Side-chain changes in a minibinder against a HepT-like domain-containing protein

The target is a HepT-like domain-containing protein from a Deltaproteobacteria bacterium.

Target sequence: MAVSTLIPLLIRRECLELDRLVDLCINRYHRRDDFARQGEEDILSDSLAMCIHSFYTGIERIFKAIIREVDGVTSSGPEWHRNLLSAMSVECPGVRPAVISEDTFRSLDDYRAFRHLFRNIYTYRIEPKRIFELIDVLVGTWEMTKRDLEKFLVFLERVE

Starting binder sequence: MAESHAEKALELFAEGKAFSEEFLREFSKLKAELKELKKSDDPEDQKLFETDMEILQYILERI

This is the structural model for those sequences.
């Protein structure tokens, strides 16, 4: 199918952008003492929160593309978005294997949950501890997710 | 006249500079402005709050 042949390219492109985003986030985190010396700790916290949020929304773009182009699900109601992450952790019989492992699902779910905090960033101060906890596991979570996506790409290319 | 922090943040975002230090500083000032506008009983400040919130939400949904 012509549409399904574009999905591997989209996934690979998004993974490159996510590599860059994760690198940016970690490098900025390593400069945290510079921000503190300038009295700019809140600017750093906002930057890291933006990175954490953008990390998950980038992964979500990949998952939405798979739902639409591999599973063939059209946007036909408000409920289909609620379980996107969990849908990627289970096989779609006759169509595709699970896109991510259960362990990857659990790691990404912490980032999905952060999305609600980020939307209210102007009203509620996000505790720096919560941000740093997500930064501490970001590289590992991304490596695990990327490894699962690479296995899924092998599946997609074999069914060609 | 002078651009608001919301307008400056949106311009930088549209230029692909969402993670630049300039954007981050304008975004921080936008947040501070929104907190002050939310406290105000002035109807003009309430209108500005709503406008600035729309810009913030546009950015947050796309960042």
């Amino acid at each position: 199918m012509a549409v399904s042949t574009l999905i591997p390219l989209l996934i690979r492109r998004e993974c490159l952008e996510l590599d860059r985003l994760v690198d940016l986030c970690i490098n900025r985190y390593h400069r945290r003492d510079d921000f503190a010396r300038q009295g700019e700790e809140d600017i750093l916290s906002d930057s890291l929160a933006m990175c954490i949020h953008s990390f998950y929304t980038g992964i979500e773009r990949i998952f939405k593309a798979i739902i639409r182009e591999v599973d063939g699900v059209t946007s036909s109601g408000p409920e289909w978005h609620r379980n996107l992450l969990s849908a990627m952790s289970v096989e779609c019989p006759g169509v595709r294997p699970a896109v991510i492992s259960e362990d990857t699902f659990r790691s990404l779910d912490d980032y999905r949950a952060f999305r609600h905090l980020f939307r209210n960033i102007y009203t509620y101060r996000i505790e720096p501890k919560r941000i740093f906890e997500l930064i501490d596991v970001l590289v590992g979570t991304w490596e695990m997710t990327k490894r699962d996506l690479e296995k899924f790409l092998v599946f997609l290319e074999r069914v060609e | 006249m002078a651009e608001s922090h919301a307008e400056k943040a949106l311009e930088l975002f549209a230029e692909g500079k969402a993670f630049s230090e300039e954007f981050l500083r304008e975004f921080s000032k936008l947040k501070a402005e929104l907190k002050e506008l939310k406290k105000s009983d002035d109807p003009e400040d309430q209108k500005l709050f709503e406008t600035d919130m729309e810009i913030l939400q546009y950015i947050l949904e796309r960042i």

All structures, and all judgments of whether a change strengthens, weakens or maintains binding, are computed rather than measured.

Candidate 1 makes the change L60K in the binder's third helix and ranks lower than the starting design, which remains the baseline. Neither is placed reliably on the target, so contacts cannot explain the difference.

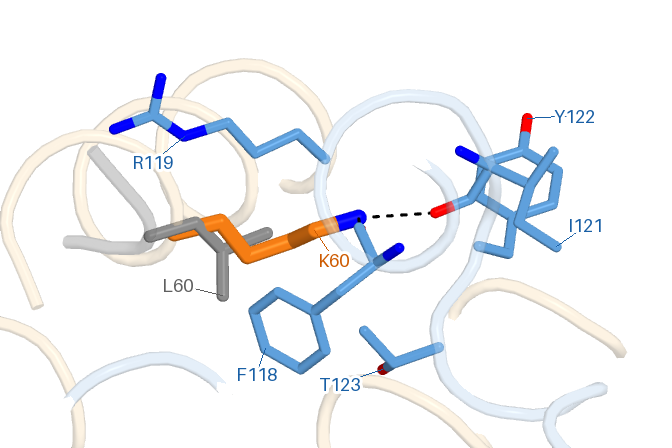
L60K near target F118, R119 and Y122, with the old side chain gray, the new one orange and target residues blue. Throughout, dashed lines are the polar contacts of just the one model drawn; the discussion ignores those that don't recur across predictions.

Candidate 2 combines F49V and L60D and is expected to hurt. Both changes remove hydrophobic bulk from the third helix, but the binding mode is still too uncertain to interpret.

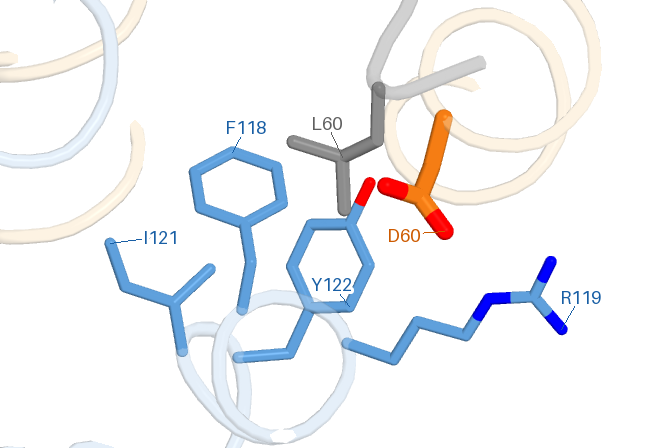
L60D with target F118, R119, I121 and Y122.

Candidate 3, carrying L24I and Q57D, ranks higher and becomes the baseline. The model now settles on a position, with binder I24, in the second helix, against target I43 and S47. Binder D57, in the third helix, has no consistent partner. The branched isoleucine may suit this surface, although neither change is tested alone.

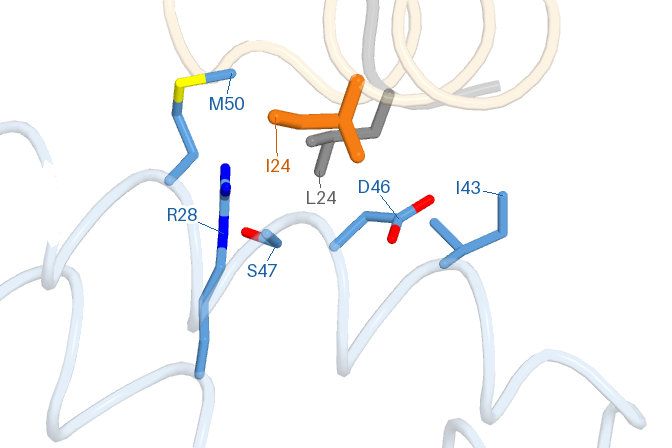
L24I with target R28, I43, D46, S47 and M50.

Candidate 4 pairs K35R with M53F and ranks about level with the baseline, which is retained. Binder F53 meets target Y122 as the methionine did, while R35 only grazes that ring, which the lysine lay against. This patch seems to tolerate some variation.

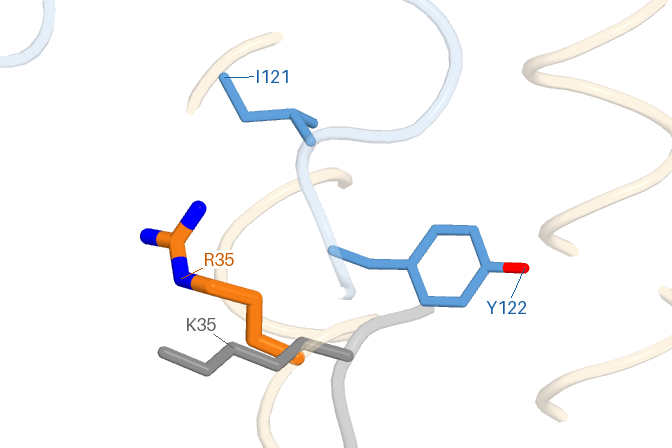
K35R with target I121 and Y122.

With K38Y and I63L, candidate 5 leaves predicted binding essentially unchanged and is not adopted. Binder Y38 keeps the lysine's contact with target Y122 and adds T123. At the binder's C-terminus, L63 keeps target M50 and a backbone hydrogen bond to S54, and adds H53. The extra contacts bring no evident benefit.

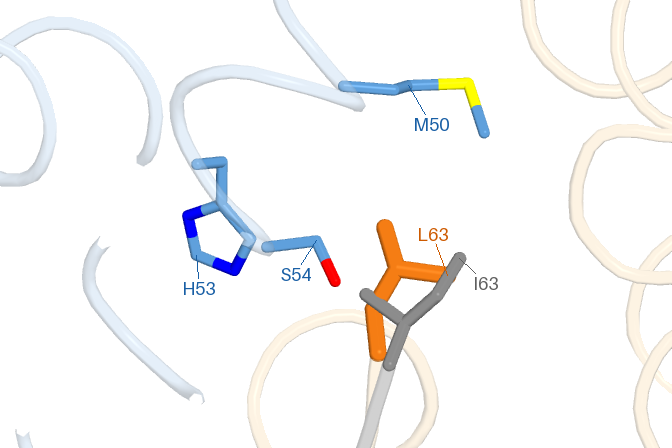
I63L with target M50, H53 and S54.

Candidate 6 introduces I24F and is inferior by the score. The ring retains target I43 and S47 and also reaches R28. Since it loses neither partner, the cost may lie in fitting a bulkier, more rigid side chain here.

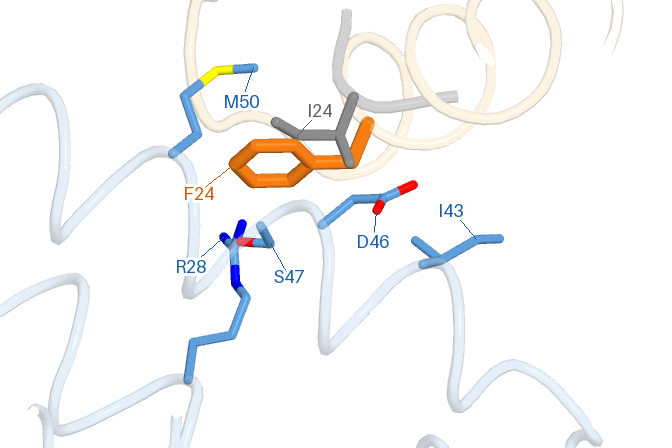
I24F with target R28, I43, D46, S47 and M50.

For candidate 7, L34Y in the second helix, predicted binding is weaker. The tyrosine rests against target Y122, which the leucine only brushed, but binder K38, F49 and M53 all lose hold of that residue. One large ring apparently displaces a cluster of useful contacts.

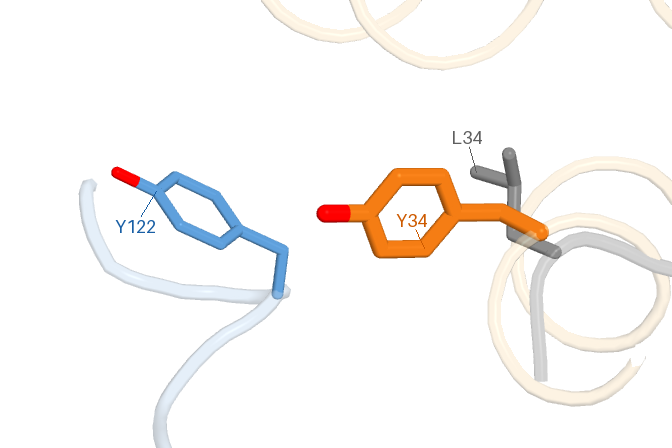
L34Y with target Y122, the old binder overlaid on the new pose.

Candidate 8 carries F19T and L60F and ranks lower. Binder F19, in a loop, covers target L21, M50, C51 and S54, whereas threonine keeps only the backbone hydrogen bond to R28. Binder F60 gives up the leucine's hydrogen bond and contact with target H53, keeps F118, and reaches M50, I121 and Y122. Uncovering the largely hydrophobic patch beneath F19 is a plausible cost, though either change could contribute.

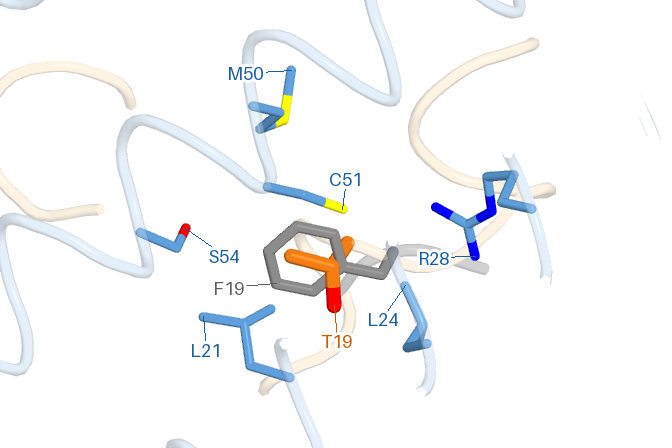
F19T with target L21, L24, R28, M50, C51 and S54.

Candidate 9 brings together E61D and I63V, ranks far higher and becomes the baseline. Binder E61 scarcely reached target T57, but the shorter D61, in the third helix, forms a salt bridge with target R119. Binder V63 preserves the M50 contact and the backbone hydrogen bond to S54, while binder I24 and F27 gain contact with target D46. The new charge pair is an attractive explanation, but its effect cannot be separated from that of the smaller terminal residue.

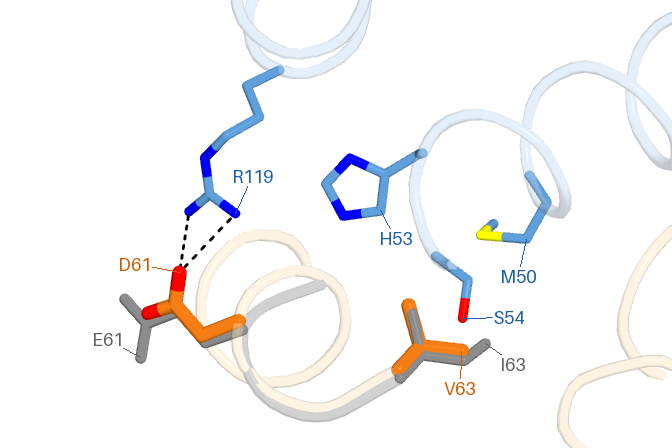
I63V and E61D with target M50, H53, S54 and R119.

In candidate 10, F19E and K35F are expected to hurt greatly. Binder E19 forms a salt bridge with target R20 and keeps target L24 and the R28 hydrogen bond, but abandons L21, M50, C51 and S54. Binder F35 meets target Y124 instead of Y122. A charge pair is probably a poor substitute for burying the phenyl ring, although position 35 may share the cost.

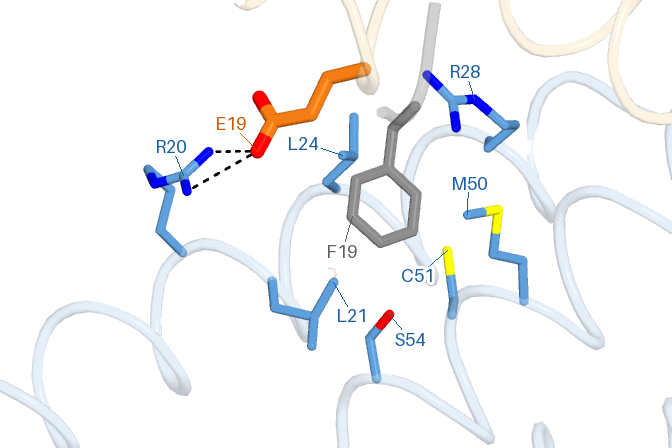
F19E with target R20, L21, L24, R28, M50, C51 and S54.

Candidate 11 has F19W alone, and predicted binding is much weaker. Tryptophan contacts the same target residues as phenylalanine, yet binder I24 loses target D46, L60 loses its backbone hydrogen bond to H53, and V63 loses M50. The larger ring may disturb the binder's seating, suggesting that fit matters here as well as hydrophobicity.

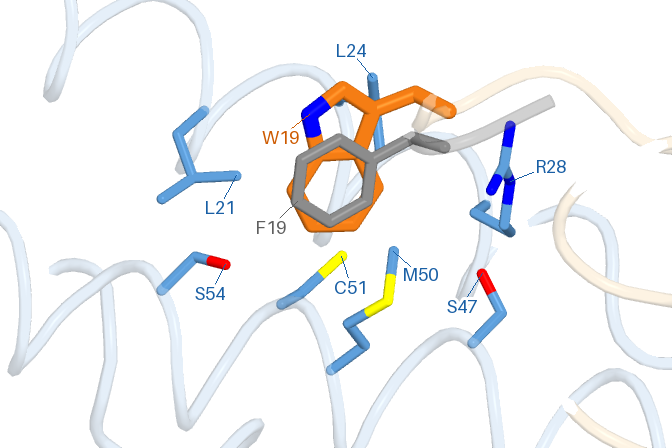
F19W with target L21, L24, R28, S47, M50, C51 and S54.

Candidate 12, V63Y, is markedly inferior by the score. Tyrosine still touches target M50, but the backbone hydrogen bond to S54 disappears, and binder F19 and I24 both lose M50. The aromatic ring seems too large for a site that accepts aliphatic residues.

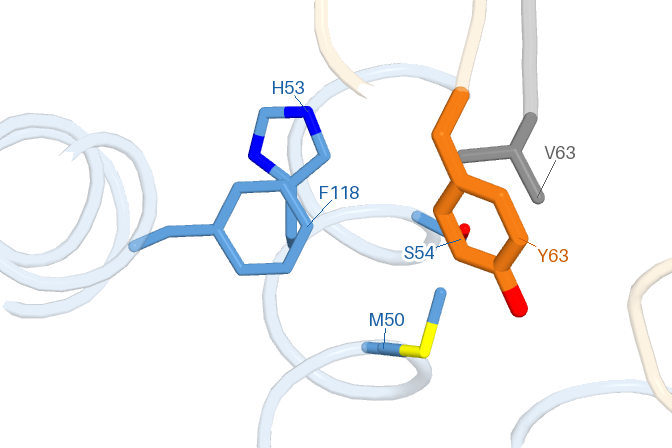
V63Y with target M50, H53, S54 and F118.

Candidate 13 combines L34I with D57T and ranks far lower. Binder I34 engages target Y122 more fully than leucine did. In the baseline, binder D57 now forms a salt bridge with target R119, which the neutral threonine hardly reaches. Losing this charge pair is a likely cost, although D57T is not tested alone.

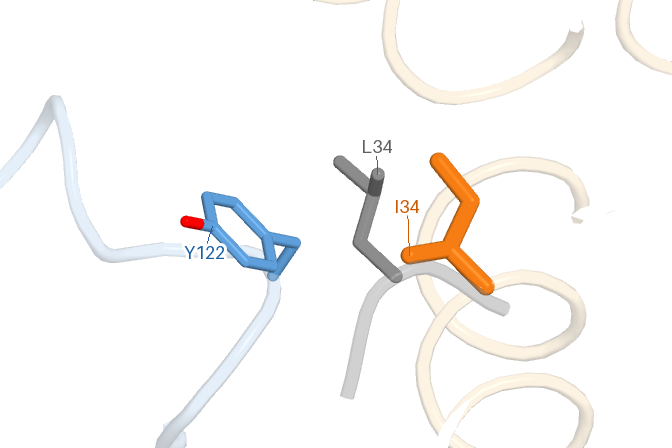
L34I with target Y122.

Predicted binding is much weaker for candidate 14, which carries R25Y and F49I. Binder R25, in the second helix, forms a salt bridge with target E40, whereas tyrosine merely skims I43. Binder I49 no longer holds target Y122 as phenylalanine did. Each change removes an interaction, so either or both may be responsible.

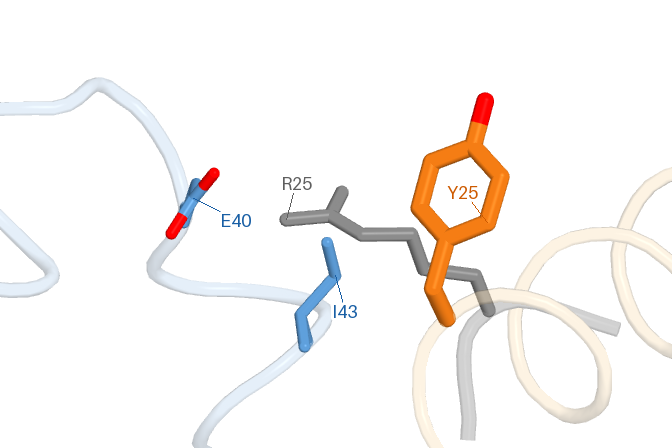
R25Y with target E40 and I43.

Candidate 15 pairs F23L with L60F and is expected to hurt substantially. In the second helix, the smaller L23 retains little of phenylalanine's contact with target M50. Binder F60 exchanges target R119 for Y122, and binder F27 loses target D46 and F118. Less coverage of M50 and more bulk at position 60 could both matter.

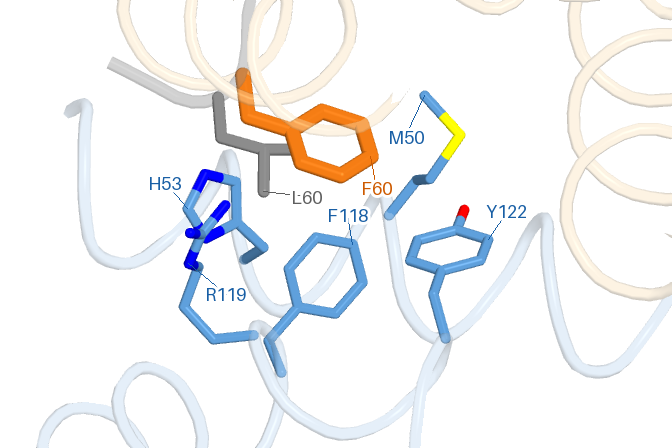
L60F with target M50, H53, F118, R119 and Y122.

Candidate 16 introduces A9M in the first helix, is superior by the score and becomes the baseline. Alanine had no lasting target contact, and methionine only just reaches target M50. Meanwhile, binder F19 loses target S54, I24 loses M50, L60 loses its hydrogen bond to H53, and E21 approaches the like-charged target E40. These contacts do not explain the gain.

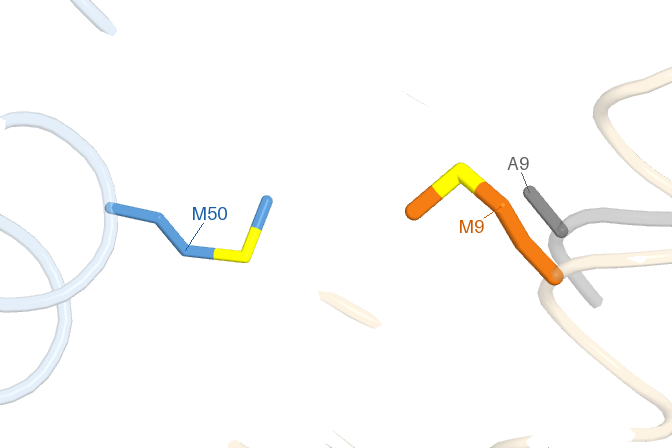
A9M with target M50.

Candidate 17 tests L60F alone and ranks lower. Leucine lies against target H53, F118 and R119. Phenylalanine keeps F118 and restores the backbone hydrogen bond to H53, but its side chain turns to M50 and Y122, and binder F27 loses M50. The ring probably crowds its neighbors, consistent with both earlier candidates that contained it.

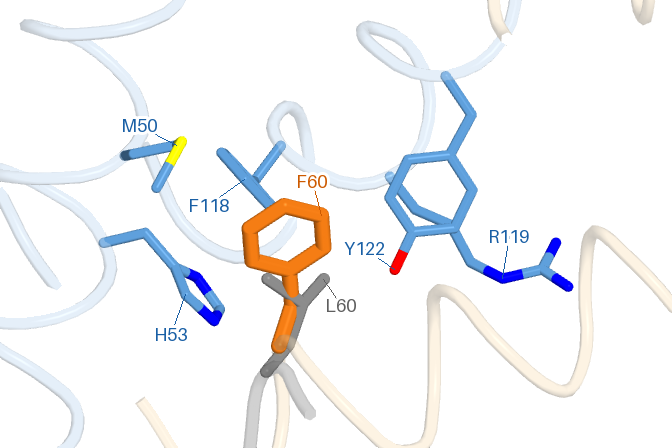
L60F with target M50, H53, F118, R119 and Y122.

The best design overall is candidate 16, which carries A9M, L24I, Q57D, E61D and I63V. It ranks far higher than the starting design, and its interface is predicted with confidence.

Final binder sequence: MAESHAEKMLELFAEGKAFSEEFIREFSKLKAELKELKKSDDPEDQKLFETDMEILDYILDRV

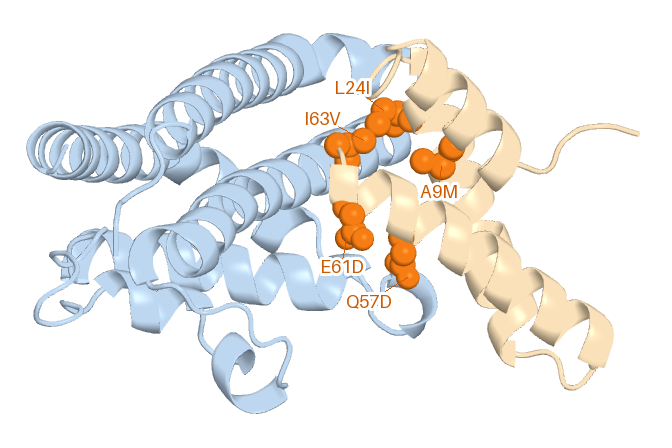
The final complex, with the target pale blue, the binder pale orange and side chains that differ from the start as orange spheres.

The predictions favor a closely fitted hydrophobic center on this target. Binder F19 covers target L21, L24, M50 and C51, binder F23 and F27 also meet M50, and F27 extends to F118 and I121. Aliphatic side chains are preferred to aromatic ones at binder positions 24, 60 and 63: isoleucine beside target D46 and S47, leucine against H53, F118 and R119, and a compact valine that allows the backbone hydrogen bond to S54. Binder K35, K38, F49 and M53 together surround target Y122. Methionine is favored over alanine at binder position 9, for unclear reasons.

Around this center, the favored designs match the target's charges, although these pairs are not tested individually. Binder D57 and D61 pair with target R119, binder R25 with target E40, and binder K31 with target D46, which also hydrogen-bonds to binder S28. The predictions argue against removing the acid at binder position 57 or the base at 25, replacing F19 with a polar residue or tryptophan, and adding aromatic bulk at positions 24, 34, 60 or 63. An added contact often fails to help, particularly when it displaces existing ones.